Designing a Small Three-Helix Binder for a Helix-and-Loop Surface

This target site poses a mixed chemical problem. One part is helical, with greasy side chains interrupted by acidic and basic ones; beside it lies a loop rich in aromatic rings, prolines and polar groups. A binder has to bury the greasy parts without leaving the polar and charged groups unsatisfied. The target is the DUF5340 domain-containing protein from Cyanophyceae, and the binder is a 73-residue minibinder. Both the structures and the outcomes here are computed, with binding effects judged from modelled interfaces; nothing is measured.

Target sequence: MEPTPLPSHIHYELLLQLLERKTASAVGHQPLLQDQVQELIVTLRKALAQQKQLEESLQRANQSIDYCWSLNYPRP
Starting binder sequence: SSPGMRVLMDLVEIMGEPKNMRKIVKQYPTEKELRAFASDFFEALRVGLGASKKEVEAATDAFMAKVRAFLNQ

Co-folded model of the target and the binder:
């Protein structure tokens, strides 16, 4: 059976670090934009939590996960 | 450089930090896998960032330079 391709947790962590350290800093003292950046951070963390739930469901179904998939060379 | 290229290079800087690099190299232990990881990650973001394919390739090359520096420490 072919593994299920999913983003790595590292993908989420890198985007969160970008938002937390670069985007939030660049927005500066603009309260409405700071609120939007924070909402995006929260949404991304929720997406990671949902992916972890999917991973647990796949494991219970004895389905493997492939975090090494490639857009250029998709794994079988 | 375009605004999208700036985001890609910010990601390269973050990916190059030792704690992140250790996680990345653990999951993608060969240079081929490491290059594919970065190239695919940046390409997935490219259109949304308004970056060109050449800019993705340049960011990928920059990441690989950080990988080689990390592995030679």
């Amino acid at each position: 059976m072919e593994p299920t391709p999913l983003p790595s947790h590292i993908h989420y962590e890198l985007l969160l670090q970008l938002l937390e350290r670069k985007t939030a800093s660049a927005v500066g003292h603009q309260p409405l934009l700071q609120d939007q950046v924070q909402e995006l951070i929260v949404t991304l963390r929720k997406a990671l939590a949902q992916q972890k739930q999917l991973e647990e469901s796949l494991q219970r179904a004895n389905q493997s996960i492939d975090y090494c998939w490639s857009l250029n060379y998709p794994r079988p | 450089s375009s605004p999208g290229m700036r985001v890609l290079m910010d990601l390269v800087e973050i990916m190059g930090e030792p704690k992140n690099m250790r996680k990345i190299v653990k999951q993608y232990p060969t240079e081929k896998e490491l290059r594919a990881f970065a190239s695919d990650f940046f390409e997935a973001l490219r259109v949304g960032l308004g970056a060109s394919k050449k800019e993705v390739e340049a960011a990928t090359d920059a990441f690989m330079a950080k990988v080689r520096a990390f592995l030679n420490q």

In the starting model, the binder's first two helices face the target's helices. Leu11, Ile14 and Met15 pack on target Leu14, Gln17 and Leu18, while Lys23 forms a salt bridge with target Glu13. The third helix reaches both regions: Phe37 and Phe41 cover the helical surface, and Asp40 hydrogen-bonds in the loop. Each variant below is compared with the incumbent, the best design so far.

The first variant makes two changes, glutamine 27 to tyrosine and phenylalanine 41 to tyrosine. Gln27, on helix 2, hydrogen-bonds to target Ser8 and packs on Ile10; Phe41, on helix 3, packs on His11, Leu14 and Leu15. In the event of both changes, affinity for the target will probably decrease, and by a large margin. The incumbent stays. Neither tyrosine settles into a reliable modelled position, so the contacts offer no explanation, and the pair cannot say which change matters more.

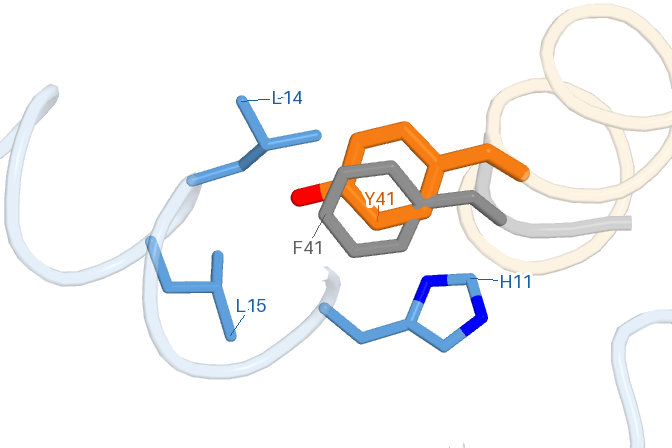
Close-up of phenylalanine 41 to tyrosine, with the old side chain in gray, the new one in orange and target residues His11, Leu14 and Leu15 in blue. Each close-up shows one of several predicted models, with close polar atoms joined by dashes; the description keeps to bonds found in a majority of the models.

The next variant changes alanine 44 to proline. Ala44 sits on helix 3 and makes only slight contact with target Leu71. The alanine 44 to proline variant of the binder is predicted to keep its affinity, so the incumbent stays. Pro44 now packs on Trp69, as does Phe41, but Tyr28 loses its packing on Cys68 and Asp40 its hydrogen bonds to the Ser70 and Asn72 side chains. Gains and losses plausibly offset each other.

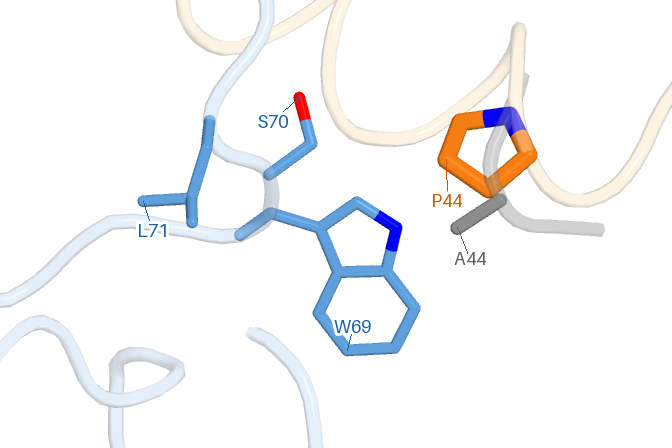
Close-up of alanine 44 to proline, with target residues Trp69, Ser70 and Leu71.

The same position is then changed from alanine to glycine. The incumbent still has Ala44, with its slight contact to Leu71. Alanine 44 to glycine strengthens predicted binding to the target, by a large margin, and this variant becomes the incumbent. Gly44 itself only grazes Trp69. The differences lie nearby: Asp40 now hydrogen-bonds to the backbone of Trp69 and Ser70 and packs on Tyr73, though Tyr28 loses its contacts with Tyr67 and Cys68. Perhaps the smaller residue lets the helix sit better against the loop.

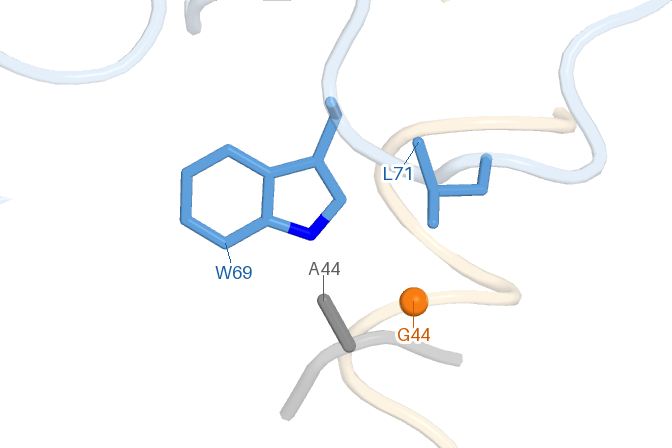
Close-up of alanine 44 to glycine, with target residues Trp69 and Leu71.

Phenylalanine 41 to tyrosine now comes alone. In the incumbent, Phe41 packs on His11, Leu14, Leu15 and Trp69. The phenylalanine 41 to tyrosine variant — drop; it is predicted to bind the target much worse. Tyr41 has no dependable modelled placement, so there are no new contacts to read. The likely reason is that the added hydroxyl is poorly suited to such a greasy pocket.

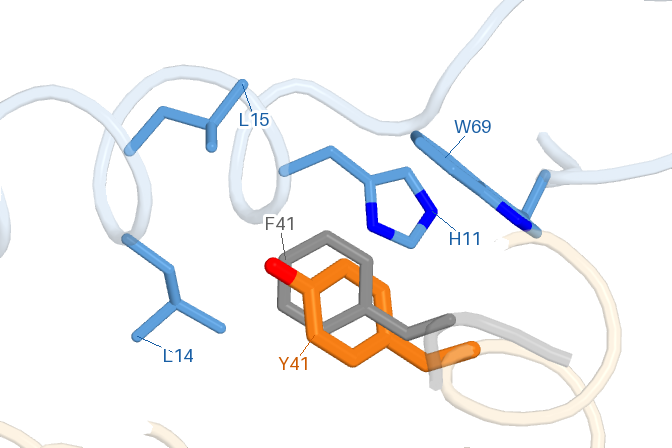
Close-up of phenylalanine 41 to tyrosine, with target residues His11, Leu14, Leu15 and Trp69.

One turn earlier on helix 3, phenylalanine 37 changes to methionine. Phe37 packs on target Ile10 and His11. In the event of this change, affinity for the target will probably decrease sharply, and the incumbent stays. The model does not place Met37 reliably. Methionine is greasy too, so polarity is not the issue; the loss of a flat aromatic ring may be.

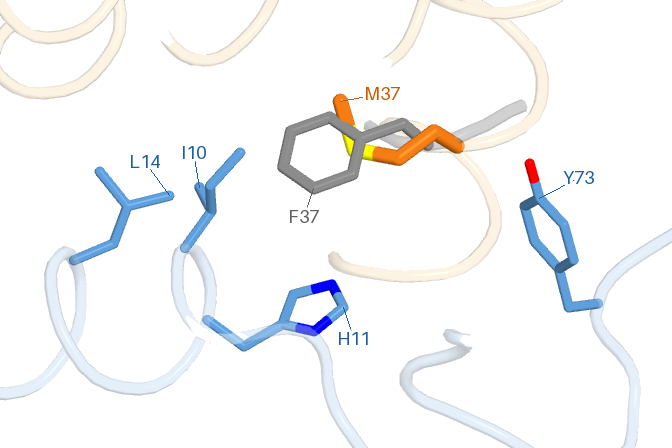
Close-up of phenylalanine 37 to methionine, the variant laid onto the earlier design's pose, with target residues Ile10, His11, Leu14 and Tyr73.

On helix 2, asparagine 20 changes to methionine. Asn20 packs on target Leu14 and hydrogen-bonds to Gln17. The asparagine 20 to methionine variant of the binder is predicted to lose affinity, and the incumbent stays. Met20 packs on Glu13 and Leu14, so greasy contact survives, but its side chain cannot replace the hydrogen bond to Gln17. That lost bond is the likely cost.

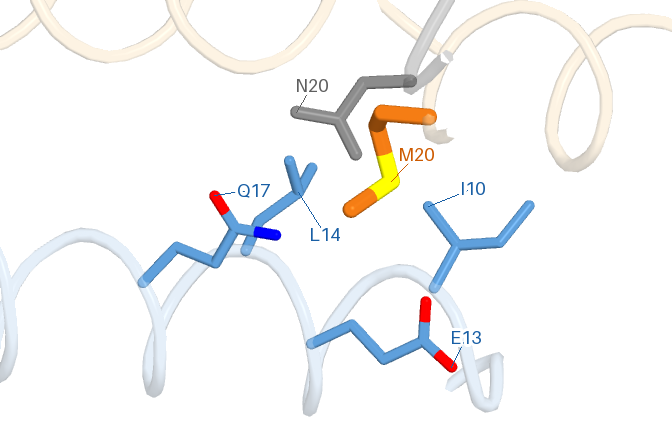
Close-up of asparagine 20 to methionine, with target residues Ile10, Glu13, Leu14 and Gln17.

Two neighbors on helix 3 change together: aspartate 40 to glutamate and phenylalanine 41 to leucine. Asp40 hydrogen-bonds to the backbone of Trp69 and Ser70 and packs on both and on Tyr73; Phe41 packs on His11, Leu14, Leu15 and Trp69. The double change weakens predicted binding to the target, by a large margin, and the incumbent stays. Glu40 makes only loose contacts, Leu41 keeps only Trp69, and Leu45 loses its packing there. Lost hydrogen bonds and lost greasy contact may both contribute, and the pair does not separate them.

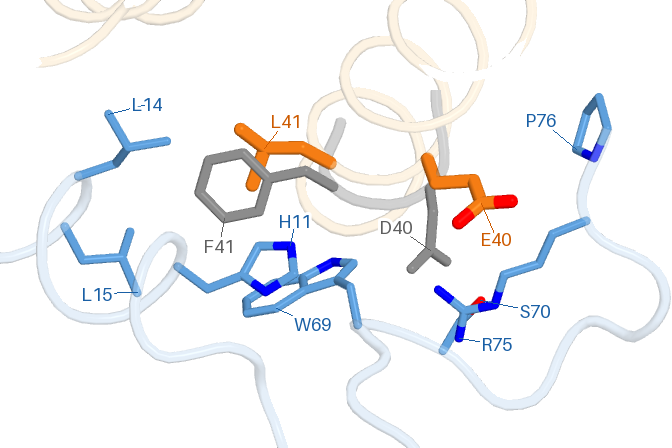
Close-up of aspartate 40 to glutamate and phenylalanine 41 to leucine, with target residues His11, Leu14, Leu15, Trp69, Ser70, Arg75 and Pro76.

The next variant changes aspartate 10 to glutamine on helix 1 and glutamate 33 to arginine on helix 3. Asp10 packs on target Lys22, and Glu33 lightly touches Pro76. The double variant — drop; it is predicted to bind the target much worse. Gln10 keeps only faint contact with Leu18 and Lys22, and Arg33 has no steady partner. Losing a negative charge beside Lys22 probably hurts, but Arg33 may share the blame.

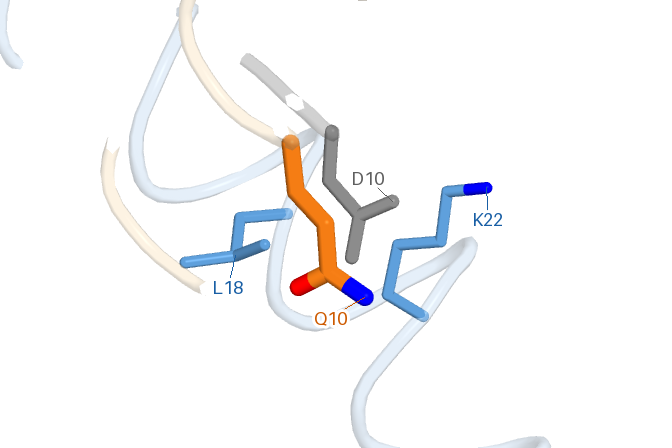
Close-up of aspartate 10 to glutamine, with target residues Leu18 and Lys22.

Valine 7 to isoleucine, on helix 1, is paired with lysine 23 to serine, on helix 2. Val7 just grazes target Leu18, while Lys23 forms a salt bridge with target Glu13. In the event of both changes, affinity for the target will probably decrease, and the incumbent stays. Ile7 touches Leu18 as lightly as before. Ser23 only brushes Ile10, and the binder's own Glu13 loses its salt bridge with target Lys22. The lost charge pairing is a plausible cause, though the changes are not tested apart.

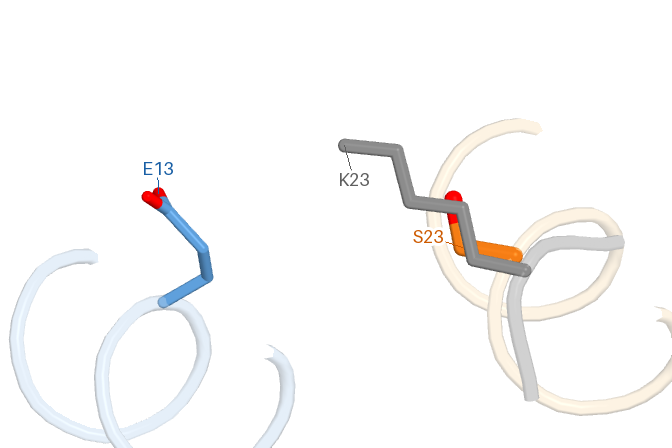
Close-up of lysine 23 to serine, with target residue Glu13.

Isoleucine 14 on helix 1 changes to valine. Ile14 packs on target Gln17 and Leu18. The isoleucine 14 to valine variant of the binder is predicted to lose affinity, and the incumbent stays. Val14 reaches only Gln17, and neighboring Leu11 trades its packing on Leu18 for Leu14. The shorter side chain probably leaves Leu18 less well covered.

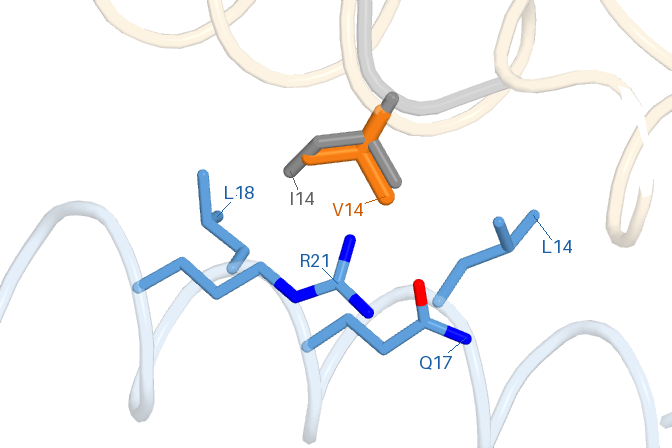
Close-up of isoleucine 14 to valine, with target residues Leu14, Gln17, Leu18 and Arg21.

Aspartate 40 now changes alone, to isoleucine. Asp40 still hydrogen-bonds to the backbone of Trp69 and Ser70 and packs on Trp69, Ser70 and Tyr73. Aspartate 40 to isoleucine weakens predicted binding to the target, and the incumbent stays. Ile40 packs on the same three residues, but its side chain cannot hydrogen-bond, and Leu45 loses its packing on Trp69. The missing hydrogen bonds are the likelier reason.

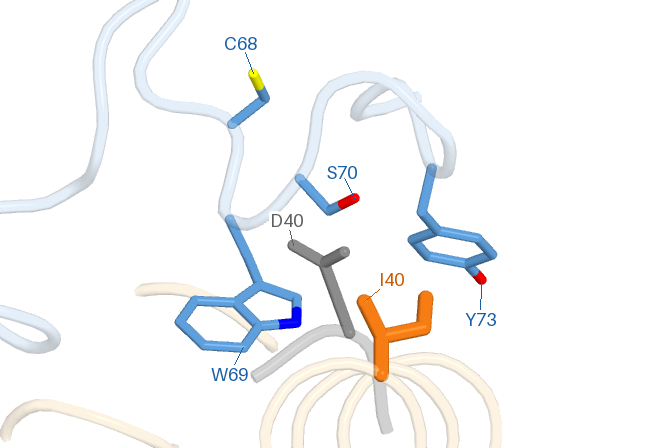
Close-up of aspartate 40 to isoleucine, with target residues Cys68, Trp69, Ser70 and Tyr73.

Next, alanine 36 to isoleucine joins phenylalanine 41 to valine, both on helix 3. Ala36 packs on target Tyr73, and Phe41 on His11, Leu14, Leu15 and Trp69. The double variant — drop; it is predicted to bind the target much worse. Neither new side chain is placed with confidence. Valine's smaller size may leave the Phe41 site underfilled, but the part played by Ile36 is unknown.

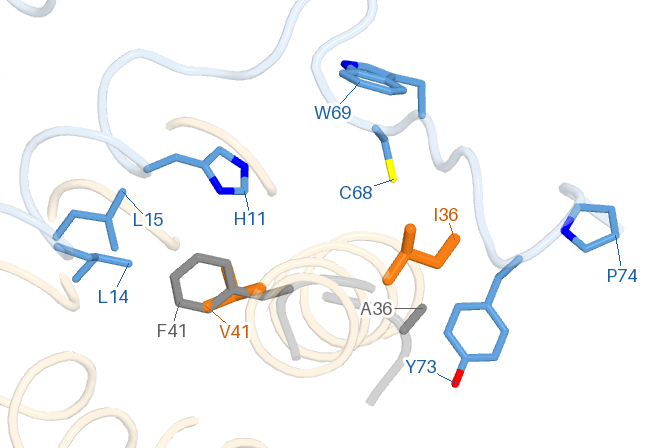
Close-up of alanine 36 to isoleucine and phenylalanine 41 to valine, with target residues His11, Leu14, Leu15, Cys68, Trp69, Tyr73 and Pro74.

Alanine 36 changes again, to tyrosine, together with serine 39 to leucine. Ala36 packs on Tyr73, while Ser39 has no steady target contact. In the event of both changes, affinity for the target will probably increase, and this variant becomes the incumbent. Tyr36 packs on Tyr73, Pro74, Arg75 and Pro76, and Leu39 packs on Tyr73. Added aromatic and greasy surface suits this part of the loop, although the pair does not show how much each change contributes.

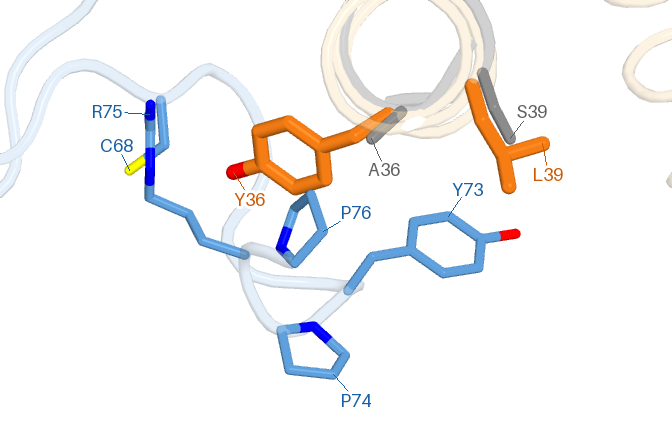
Close-up of alanine 36 to tyrosine and serine 39 to leucine, with target residues Cys68, Tyr73, Pro74, Arg75 and Pro76.

Farther along helix 3, glutamate 43 changes to aspartate. Glu43 packs on target Asn72 and Tyr73. The glutamate 43 to aspartate variant of the binder is predicted to gain affinity, and it becomes the incumbent. Asp43 hydrogen-bonds to both Asn72 and Tyr73 and still packs on Tyr73. The charge is unchanged, so the shorter side chain probably fits these polar partners better.

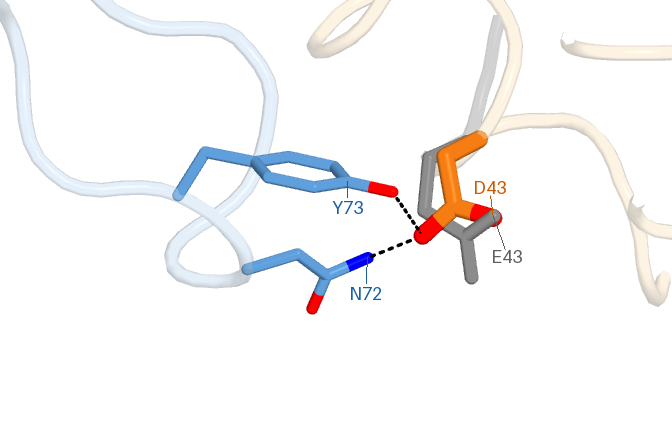
Close-up of glutamate 43 to aspartate, with target residues Asn72 and Tyr73.

Tyrosine 28, in the loop after helix 2, changes to glutamate. Tyr28 now packs on target Arg75. Tyrosine 28 to glutamate weakens predicted binding to the target, by a large margin, and the incumbent stays. Glu28 has no trustworthy modelled position. A negative charge near Arg75 might seem helpful, yet it does not appear to make up for the lost aromatic ring.

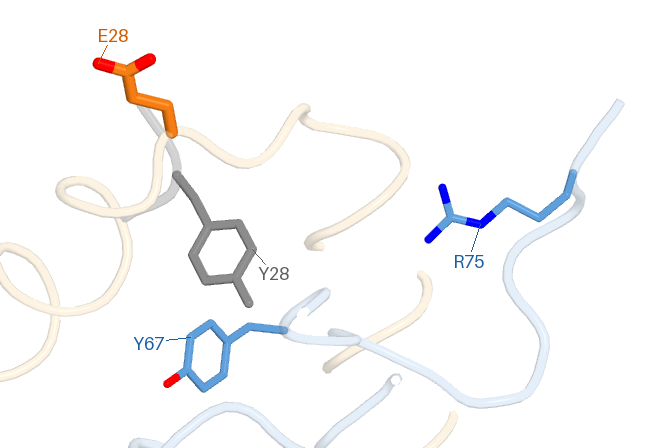
Close-up of tyrosine 28 to glutamate, with target residues Tyr67 and Arg75.

Aspartate 40 to isoleucine returns in the newer background. Here Asp40 hydrogen-bonds to Ser70 and to the backbone of Trp69 and Ser70, and packs on both residues. The aspartate 40 to isoleucine variant — drop; it is predicted to bind the target much worse. Ile40 packs on His11 instead, while Phe41 and Leu45 both lose Trp69 and Lys32 loses Pro76. Tyr28 and Tyr36 gain packing on Cys68, apparently too little to compensate. The loss of Asp40's hydrogen bonds again looks costly.

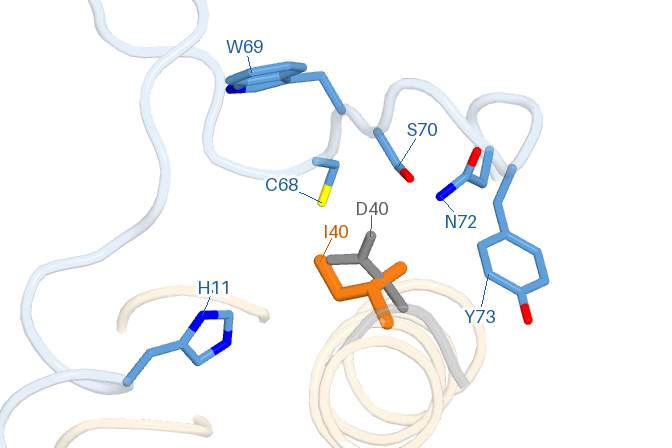
Close-up of aspartate 40 to isoleucine, with target residues His11, Cys68, Trp69, Ser70, Asn72 and Tyr73.

Finally, glutamine 27 to tyrosine is tried alone. Gln27 hydrogen-bonds to Ser8 and packs on Ile10. In the event of this change, affinity for the target will probably decrease, and the incumbent stays. Tyr27 packs on His9, Ile10 and Tyr67, so it gains contact, but the hydrogen bond to Ser8 goes, Ile24 loses Ile10, and Asp43 loses its hydrogen bond to Tyr73. The bulkier ring probably disturbs its surroundings.

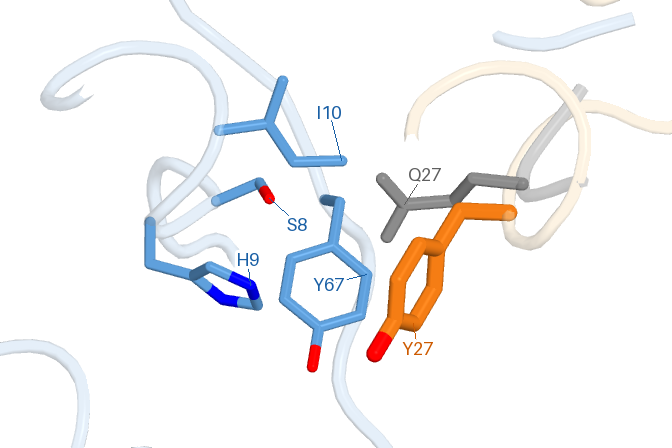
Close-up of glutamine 27 to tyrosine, with target residues Ser8, His9, Ile10 and Tyr67.

The best design overall therefore carries Gly44, Tyr36, Leu39 and Asp43, and is predicted to bind far better than the starting design.

Final binder sequence: SSPGMRVLMDLVEIMGEPKNMRKIVKQYPTEKELRYFALDFFDGLRVGLGASKKEVEAATDAFMAKVRAFLNQ

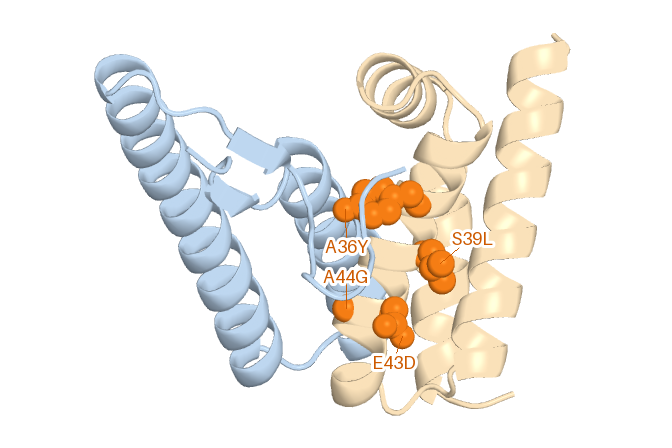
The whole final complex, with the target in pale blue, the binder in pale orange and the side chains that differ from the start as orange spheres.

What does this target want from a binder? Over its helices, the predictions favor phenylalanine at 37 and 41. Methionine at 37 and tyrosine at 41 each fail alone; leucine and valine at 41 fail only in pairs, so the case against them is less certain. Isoleucine at 14 is favored over the shorter valine, and polar residues still matter at the edges: asparagine at 20 and glutamine at 27 keep hydrogen bonds that larger replacements lose. Acidic Asp10 near Lys22 and basic Lys23 near Glu13 also look worth keeping, though both were tested only alongside other changes.

At the loop, the predictions favor aspartate at 40, where isoleucine loses in two backgrounds and glutamate fares badly in a pair. They favor aspartate over glutamate at 43, an aromatic residue rather than an acid at 28, and glycine at 44, where proline brings no gain over alanine. Tyrosine at 36 and leucine at 39 help as a pair, so their separate worth remains open. The broad advice is to fill the greasy sites with well-fitted bulk, to meet the loop's polar groups with short acidic side chains, and to avoid giving up a hydrogen bond or charge pair merely to gain greasy contact.